Designing a minibinder for a bacterial lipoyl-binding domain

The starting design is a helical minibinder of 73 residues, set against the lipoyl-binding domain of a bacterial protein.

Target: MPDLKLAFTAEELGAEKGLLVKWEKELGDWVRKHEVIAICQTNGRKISLKAPVQGVLQKILVEANAYFDAGTVLGILRTVMGGT

Starting design: DEARFAARVQRILENGGPVIALIDQFESFADYERAAGRLQKSLSPERRAELEVIREFARENWEELRARRRARQ

Backbone model:
């Protein structure tokens, strides 16, 4: 199963930590490429978690209003790239 | 009825949306799987691959999705 880990690098955040403000998608949503999945904030700046490819949002691992470290897996997207 | 299912699948694949909306019209997993299998044969290769991801998710999570469906009603 081609599960894609959704995370920000420290470079993407520009910081060591971020705040997950809200999820724009729910578990079990089909998400299109480039759609915003969650809104985050770092150093007072908004940053969006976007789907790099289409897939199903299979897991949410960090809840809204929670801080997270750079590199932390925020969710799992199951994608089309996993031929079996 | 199959045309309605096909239209729902097309809409979800093109626009995004909840997988539960694709299963809520079926009484059983077997009925859903038969309908999805028939539809998949008529789709382009790209859409078939996308529907397969959705079908795998539904297969793995059927009971949870049915429980969430009842809670949403």
């Amino acid at each position: 199963m081609p599960d894609l880990k959704l995370a920000f690098t420290a470079e993407e955040l520009g910081a060591e930590k971020g705040l997950l403000v809200k999820w724009e998608k729910e578990l079990g949503d089909w998400v299109r490429k480039h759609e915003v999945i969650a809104i985050c904030q770092t150093n007072g700046r908004k940053i969006s978690l976007k789907a790099p490819v289409q897939g199903v949002l299979q897991k949410i691992l960090v809840e809204a209003n929670a801080y997270f470290d750079a590199g932390t897996v925020l969710g799992i997207l199951r994608t089309v790239m996993g031929g079996t | 009825d199959e045309a309605r299912f096909a239209a729902r699948v097309q809409r979800i694949l093109e626009n995004g949306g909840p997988v539960i909306a694709l299963i809520d019209q079926f009484e059983s997993f077997a009925d859903y799987e038969r309908a999805a299998g028939r539809l998949q044969k008529s789709l382009s290769p790209e859409r078939r691959a996308e529907l397969e991801v959705i079908r795998e998710f539904a297969r793995e999570n059927w009971e949870e999705l049915r429980a969430r469906r009842r809670a949403r009603q």

The binder's helix 1 and helix 4 both lean on target W30, while the backbone at binder G17 and V19 hydrogen-bonds to that of target W30 and G28. Helix 4 also reaches target V56, Q58 and R78. Every structure and outcome here is computed, and none has been tested experimentally. Each design makes swaps in the binder and is compared with the baseline, the best design so far.

Design 1. Q: Binder E14 hydrogen-bonds through its backbone to target R32, G16 grazes target W30 and R32, and G17 pairs backbones with W30. True or false: E14->W, G16->W and G17->W would cost predicted binding. A: True, a great deal is lost. No reliable placement emerges. Tryptophans may crowd the loop or deny it shapes that glycine allows.

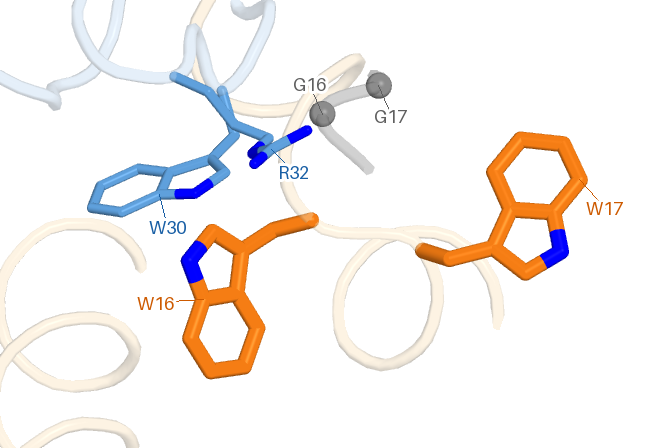
G17->W and G16->W overlaid on the baseline pose near target W30 and R32, with old side chains gray, new ones orange and target residues blue. The close-ups each come from a single predicted structure, whose polar contacts are dashed; the text follows the consensus of the predictions, so the two can differ.

Design 2. Q: Binder L13 rests against and hydrogen-bonds to target W30, G16 grazes W30 and R32, and A49 brushes target V80. Rate L13->M, G16->Y and A49->V as positive, negative or null for predicted affinity. A: Strongly negative. The complex is too uncertain to read. Losing a loop glycine is again a suspect, though no swap is isolated.

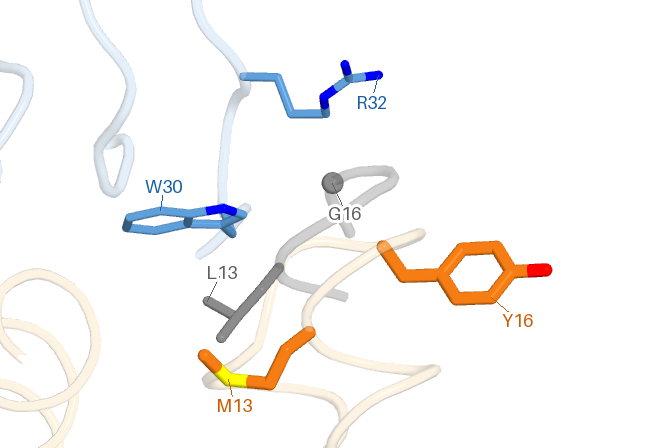
G16->Y and L13->M overlaid on the baseline pose near target W30 and R32.

Design 3. Q: Binder V19 sits against target G28 and pairs backbones with it. Is predicted binding enhanced by V19->S? A: Yes, enhanced. Serine keeps the pairing and adds a hydrogen bond to the G28 backbone, while binder V53 gains contact with target V56. A small hydroxyl probably suits this exposed backbone. This becomes the baseline.

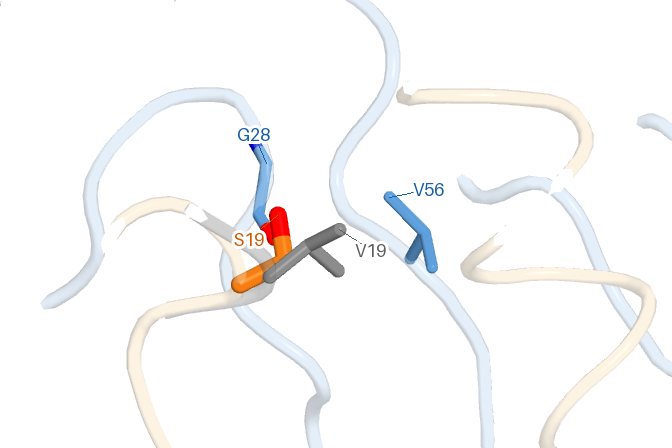
V19->S with target G28 and V56.

Design 4. Q: Binder P18, in the loop, only skims target G28 and D29. What's the likely effect of P18->V? A: A large predicted loss in binding, with no dependable docking. Such light contacts do not explain it; proline's rigid ring may hold the neighbouring backbone in position to bond.

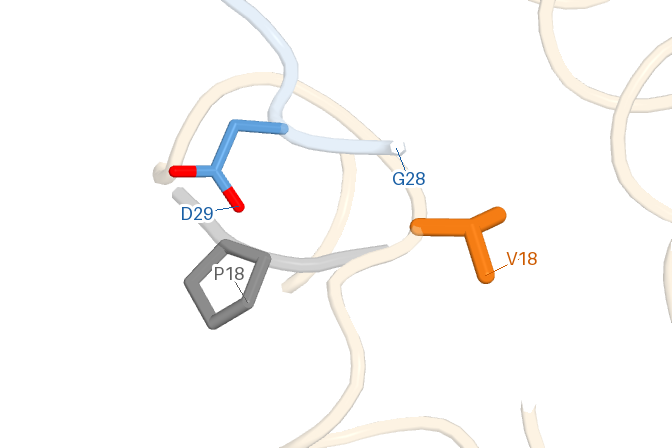
P18->V overlaid on the baseline pose near target G28 and D29.

Design 5. Q: Binder D24, in helix 2, makes no lasting target contact, while E50 lies against target W30 and hydrogen-bonds to target Q54. True or false: D24->E with E50->Q would cost predicted binding. A: False; it gains binding. Q50 keeps the W30 contact and the hydrogen bond, and E24 stays clear. A neutral amide may be easier to bury than a carboxylate, but the contacts leave the gain unexplained. Both swaps carry forward.

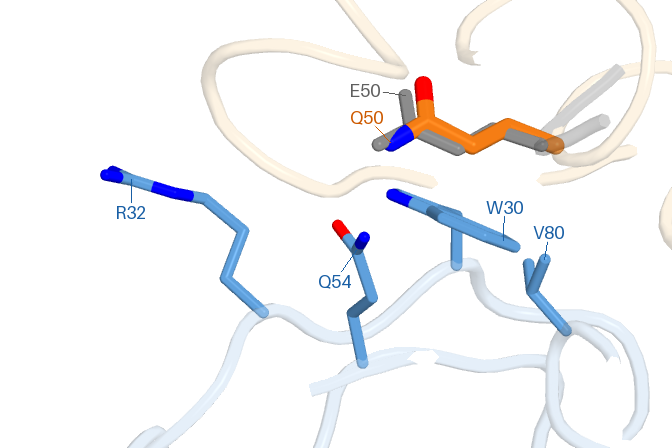
E50->Q with target W30, R32, Q54 and V80.

Design 6. Q: Binder V53 nestles among target M1, W30, V56, R78 and V80; F57 covers target L27, G28, V56 and Q58; R68 bonds to target E26 and the L27 backbone. Rate V53->M, F57->V and R68->V for predicted affinity. A: Very negative. No trustworthy arrangement is found. Reshaping the hydrophobic centre and removing arginine's salt bridge could each contribute.

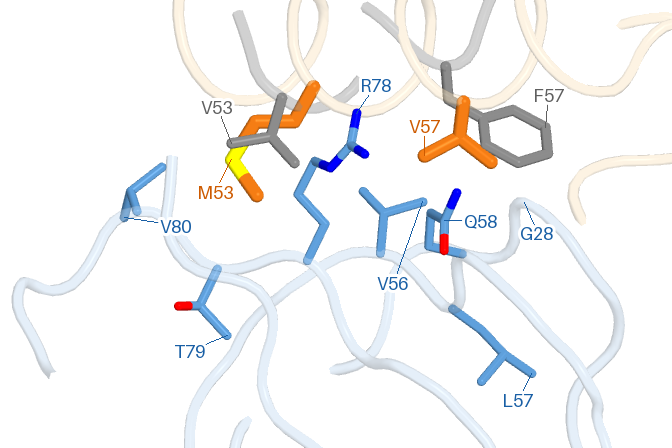
V53->M and F57->V with target G28, V56, L57, Q58, R78, T79 and V80.

Design 7. Q: Binder G17 pairs backbones with target W30, and E56 touches target M1 and forms a salt bridge with target R78. Do G17->L and E56->L enhance predicted binding? A: No, it is greatly diminished. L17 merely brushes target D29 and W30, and binder L13 loses its bond to W30. L56 keeps only the M1 contact. Loop distortion and the missing salt bridge are both plausible causes.

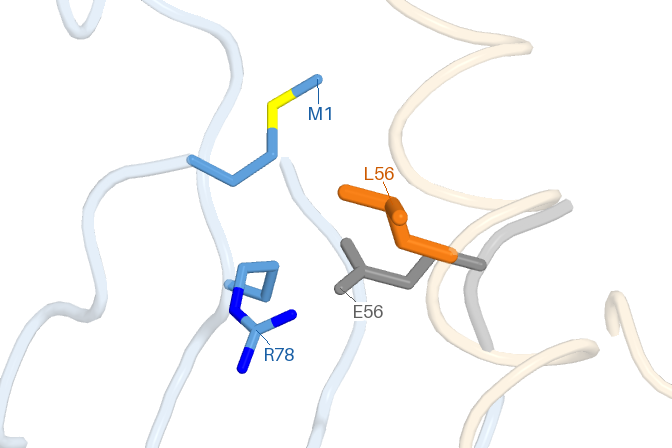
E56->L with target M1 and R78.

Design 8. Q: Binder L13 adjoins target W30, E60 bonds to target Q58 and R78, and R68 to target E26 and L27. What's the likely effect of L13->F, E60->V and R68->F? A: A steep drop in predicted binding. The binder finds no convincing position. Valine and phenylalanine cannot replace the salt bridges at 60 and 68, which may be part of the reason.

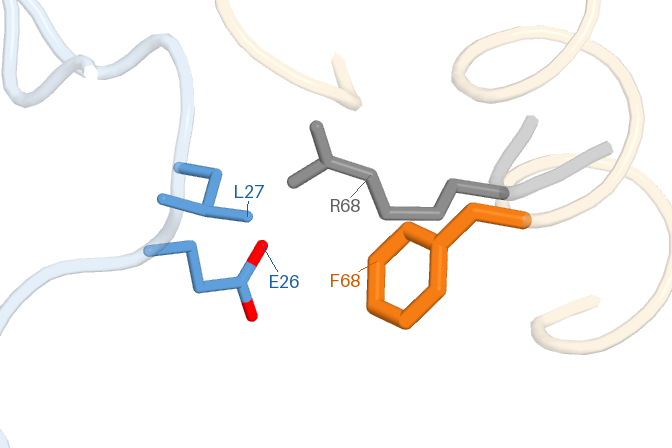
R68->F overlaid on the baseline pose near target E26 and L27.

Design 9. Q: Binder S19 hydrogen-bonds to the target G28 backbone, and E46 grazes target Q54. True or false: S19->R with E46->A would cost predicted binding. A: True, and heavily. R19 gains a salt bridge with target E26 but gives up the G28 bond, and A46 makes no regular contact. The short backbone bond may be worth more than an exposed charge pair, though E46->A could share the blame.

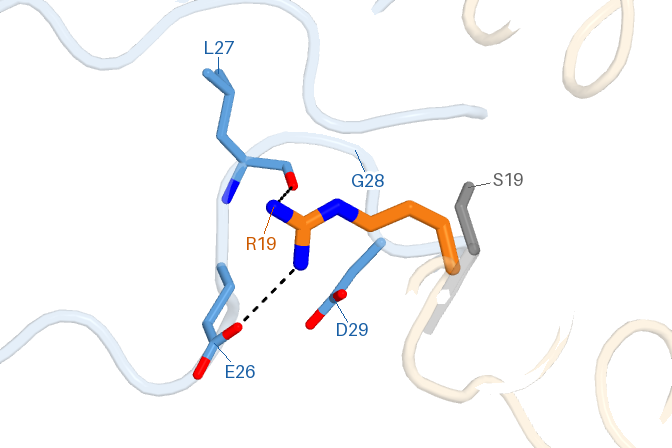
S19->R with target E26, L27, G28 and D29.

Design 10. Q: Binder G16 skims target W30, R32 and E35, I54 leans on W30, and E56 pairs with target R78. Rate G16->D, I54->L and E56->G for predicted affinity. A: Sharply negative. L54 still meets W30, but D16 and G56 lose touch with the target, and binder I12, L13 and G17 lose their W30 contacts. Binder N15 now bonds to target K25 and E35, suggesting a displaced loop.

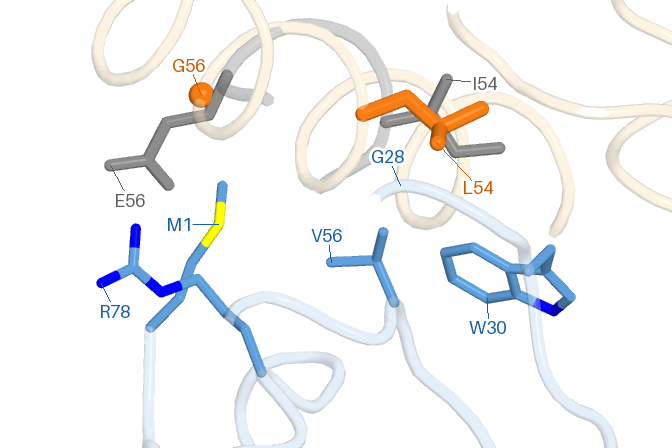
I54->L and E56->G with target M1, G28, W30, V56 and R78.

Design 11. Q: Binder L13 rests against and bonds to target W30, while A21 and E64 have no consistent target partner. Do L13->I, A21->D and E64->M enhance predicted binding? A: Yes. I13 keeps only the backbone bond, D21 stays clear, and M64 reaches target L27. Binder N15 replaces E14 in bonding to target R32, and binder R72 loses a salt bridge with target E26. The new hydrophobic contact may help, though no swap can be singled out. All three join the baseline.

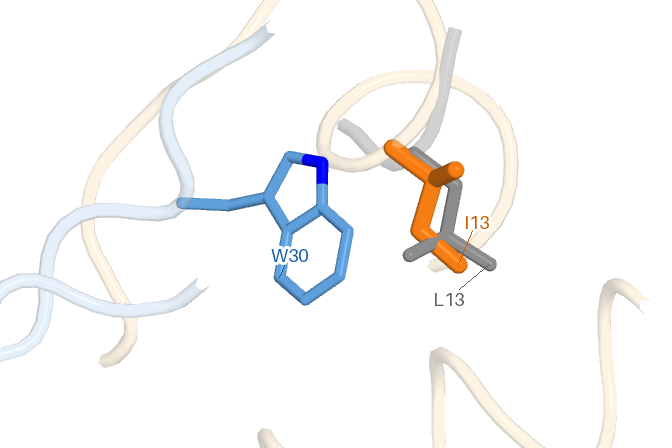
L13->I with target W30.

Design 12. Q: Binder E56 lies against target M1 and R78, forming a salt bridge with the latter. What's the likely effect of E56->L alone? A: A large loss in predicted binding. Leucine touches M1 but no longer R78. This points to a need for the acid here, which fits designs 7 and 10 too.

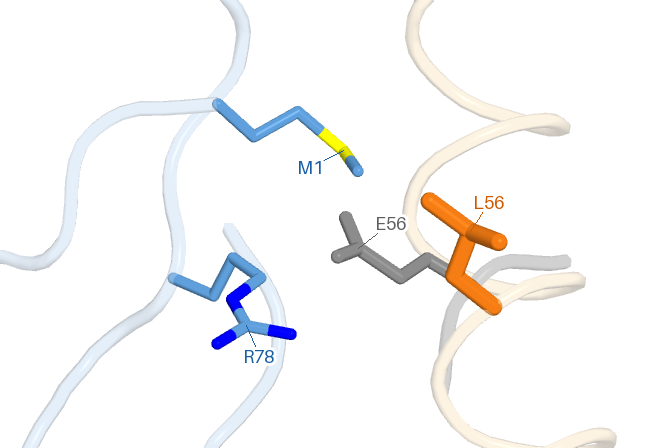
E56->L with target M1 and R78.

Design 13. Q: Binder I13 bonds through its backbone to target W30, and F57 covers target L27, G28, V56 and Q58. True or false: I13->E with F57->Y would cost predicted binding. A: True, much is lost. The binder's placement becomes uncertain. A charge near W30 or a hydroxyl in the snug F57 site could be responsible.

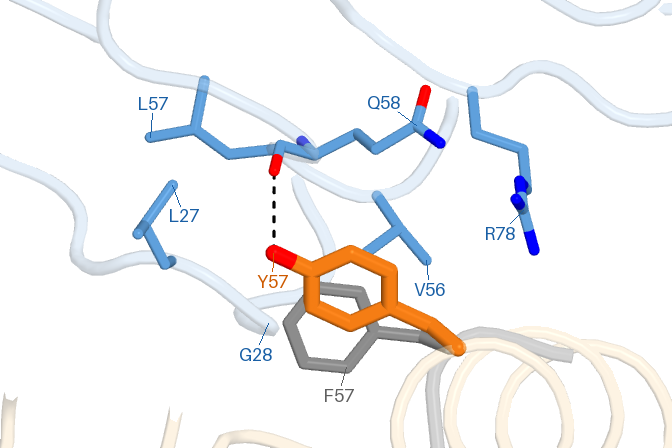
F57->Y with target L27, G28, V56, L57, Q58 and R78.

Design 14. Q: Binder I13 bonds to target W30, while E60 hydrogen-bonds to target Q58 and forms a salt bridge with R78. Rate I13->E and E60->K for predicted affinity. A: Strongly negative. E13 leaves the target, K60 puts positive charge near R78, and binder G17 and S19 lose their backbone pairing. Repulsion probably contributes, although I13->E also features in the previous loss.

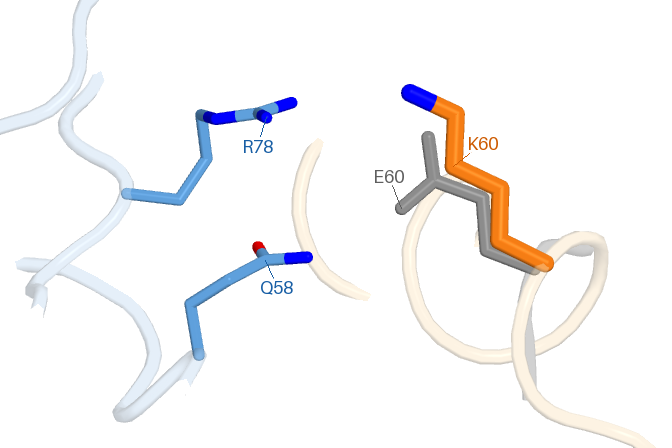
E60->K with target Q58 and R78.

Design 15. Q: Binder E14 brushes target R32, and Q50 touches target W30 and hydrogen-bonds to Q54. Do E14->P and Q50->E enhance predicted binding? A: No, it falls considerably. E50 keeps the W30 contact and Q54 bond, but P14 has no stable contact, binder I12 and I13 let go of W30, and N15 of R32. Proline may disrupt the end of helix 1, and reversing E50->Q may add to the cost.

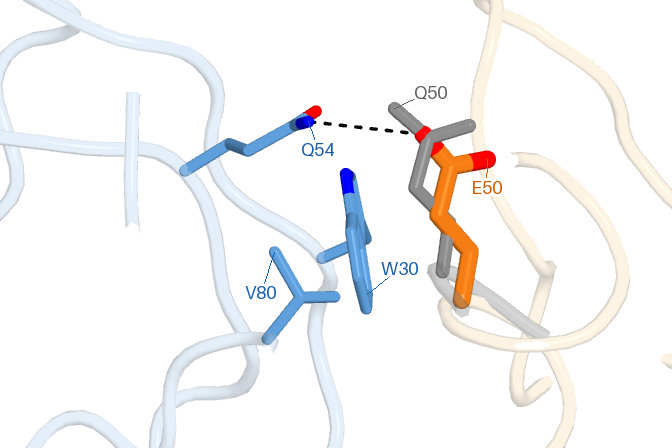
Q50->E with target W30, Q54 and V80.

Design 16. Q: Binder P18 lightly touches target G28 and D29. What's the likely effect of P18->E? A: A loss in predicted binding. Glutamate sits near the like charges of target E26 and D29, and binder S19 loses its backbone pairing with G28. Repulsion may matter, but since uncharged valine also fares badly, proline's shape is the likelier common factor.

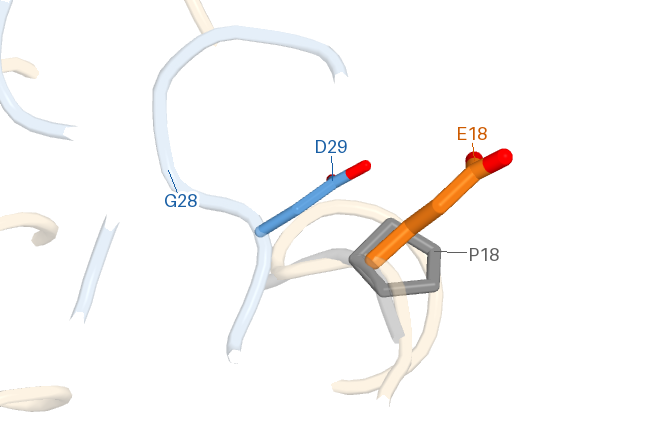
P18->E with target G28 and D29.

The best overall is design 11, carrying L13->I, V19->S, A21->D, D24->E, E50->Q and E64->M. It is predicted to bind far better than the start, with a confidently modelled interface.

Final design: DEARFAARVQRIIENGGPSIDLIEQFESFADYERAAGRLQKSLSPERRAQLEVIREFARENWEMLRARRRARQ

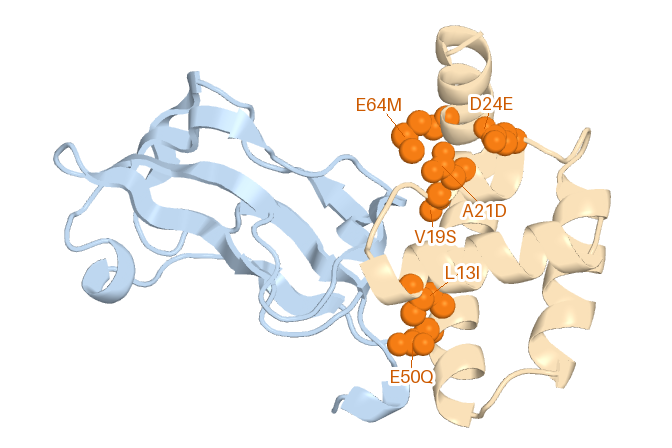
The final complex, with the target pale blue, the binder pale orange and side chains that differ from the start as orange spheres.

The predictions favor a binder that surrounds target W30 with hydrophobic I12, V53 and I54, covers target G28 and V56 with F57, and bonds to the exposed backbone through G17 and a small polar S19. They favor acids at binder 56 and 60 facing target R78, and R68 facing target E26. Binder Q50 and M64 accompany predicted gains, though neither is tested alone.

They disfavor replacing binder P18 or removing the acid at 56, both shown by single swaps. Combined swaps also argue against replacing G16 or G17, altering V53 or F57, or placing glutamate at 13, proline at 14, arginine at 19 or lysine at 60.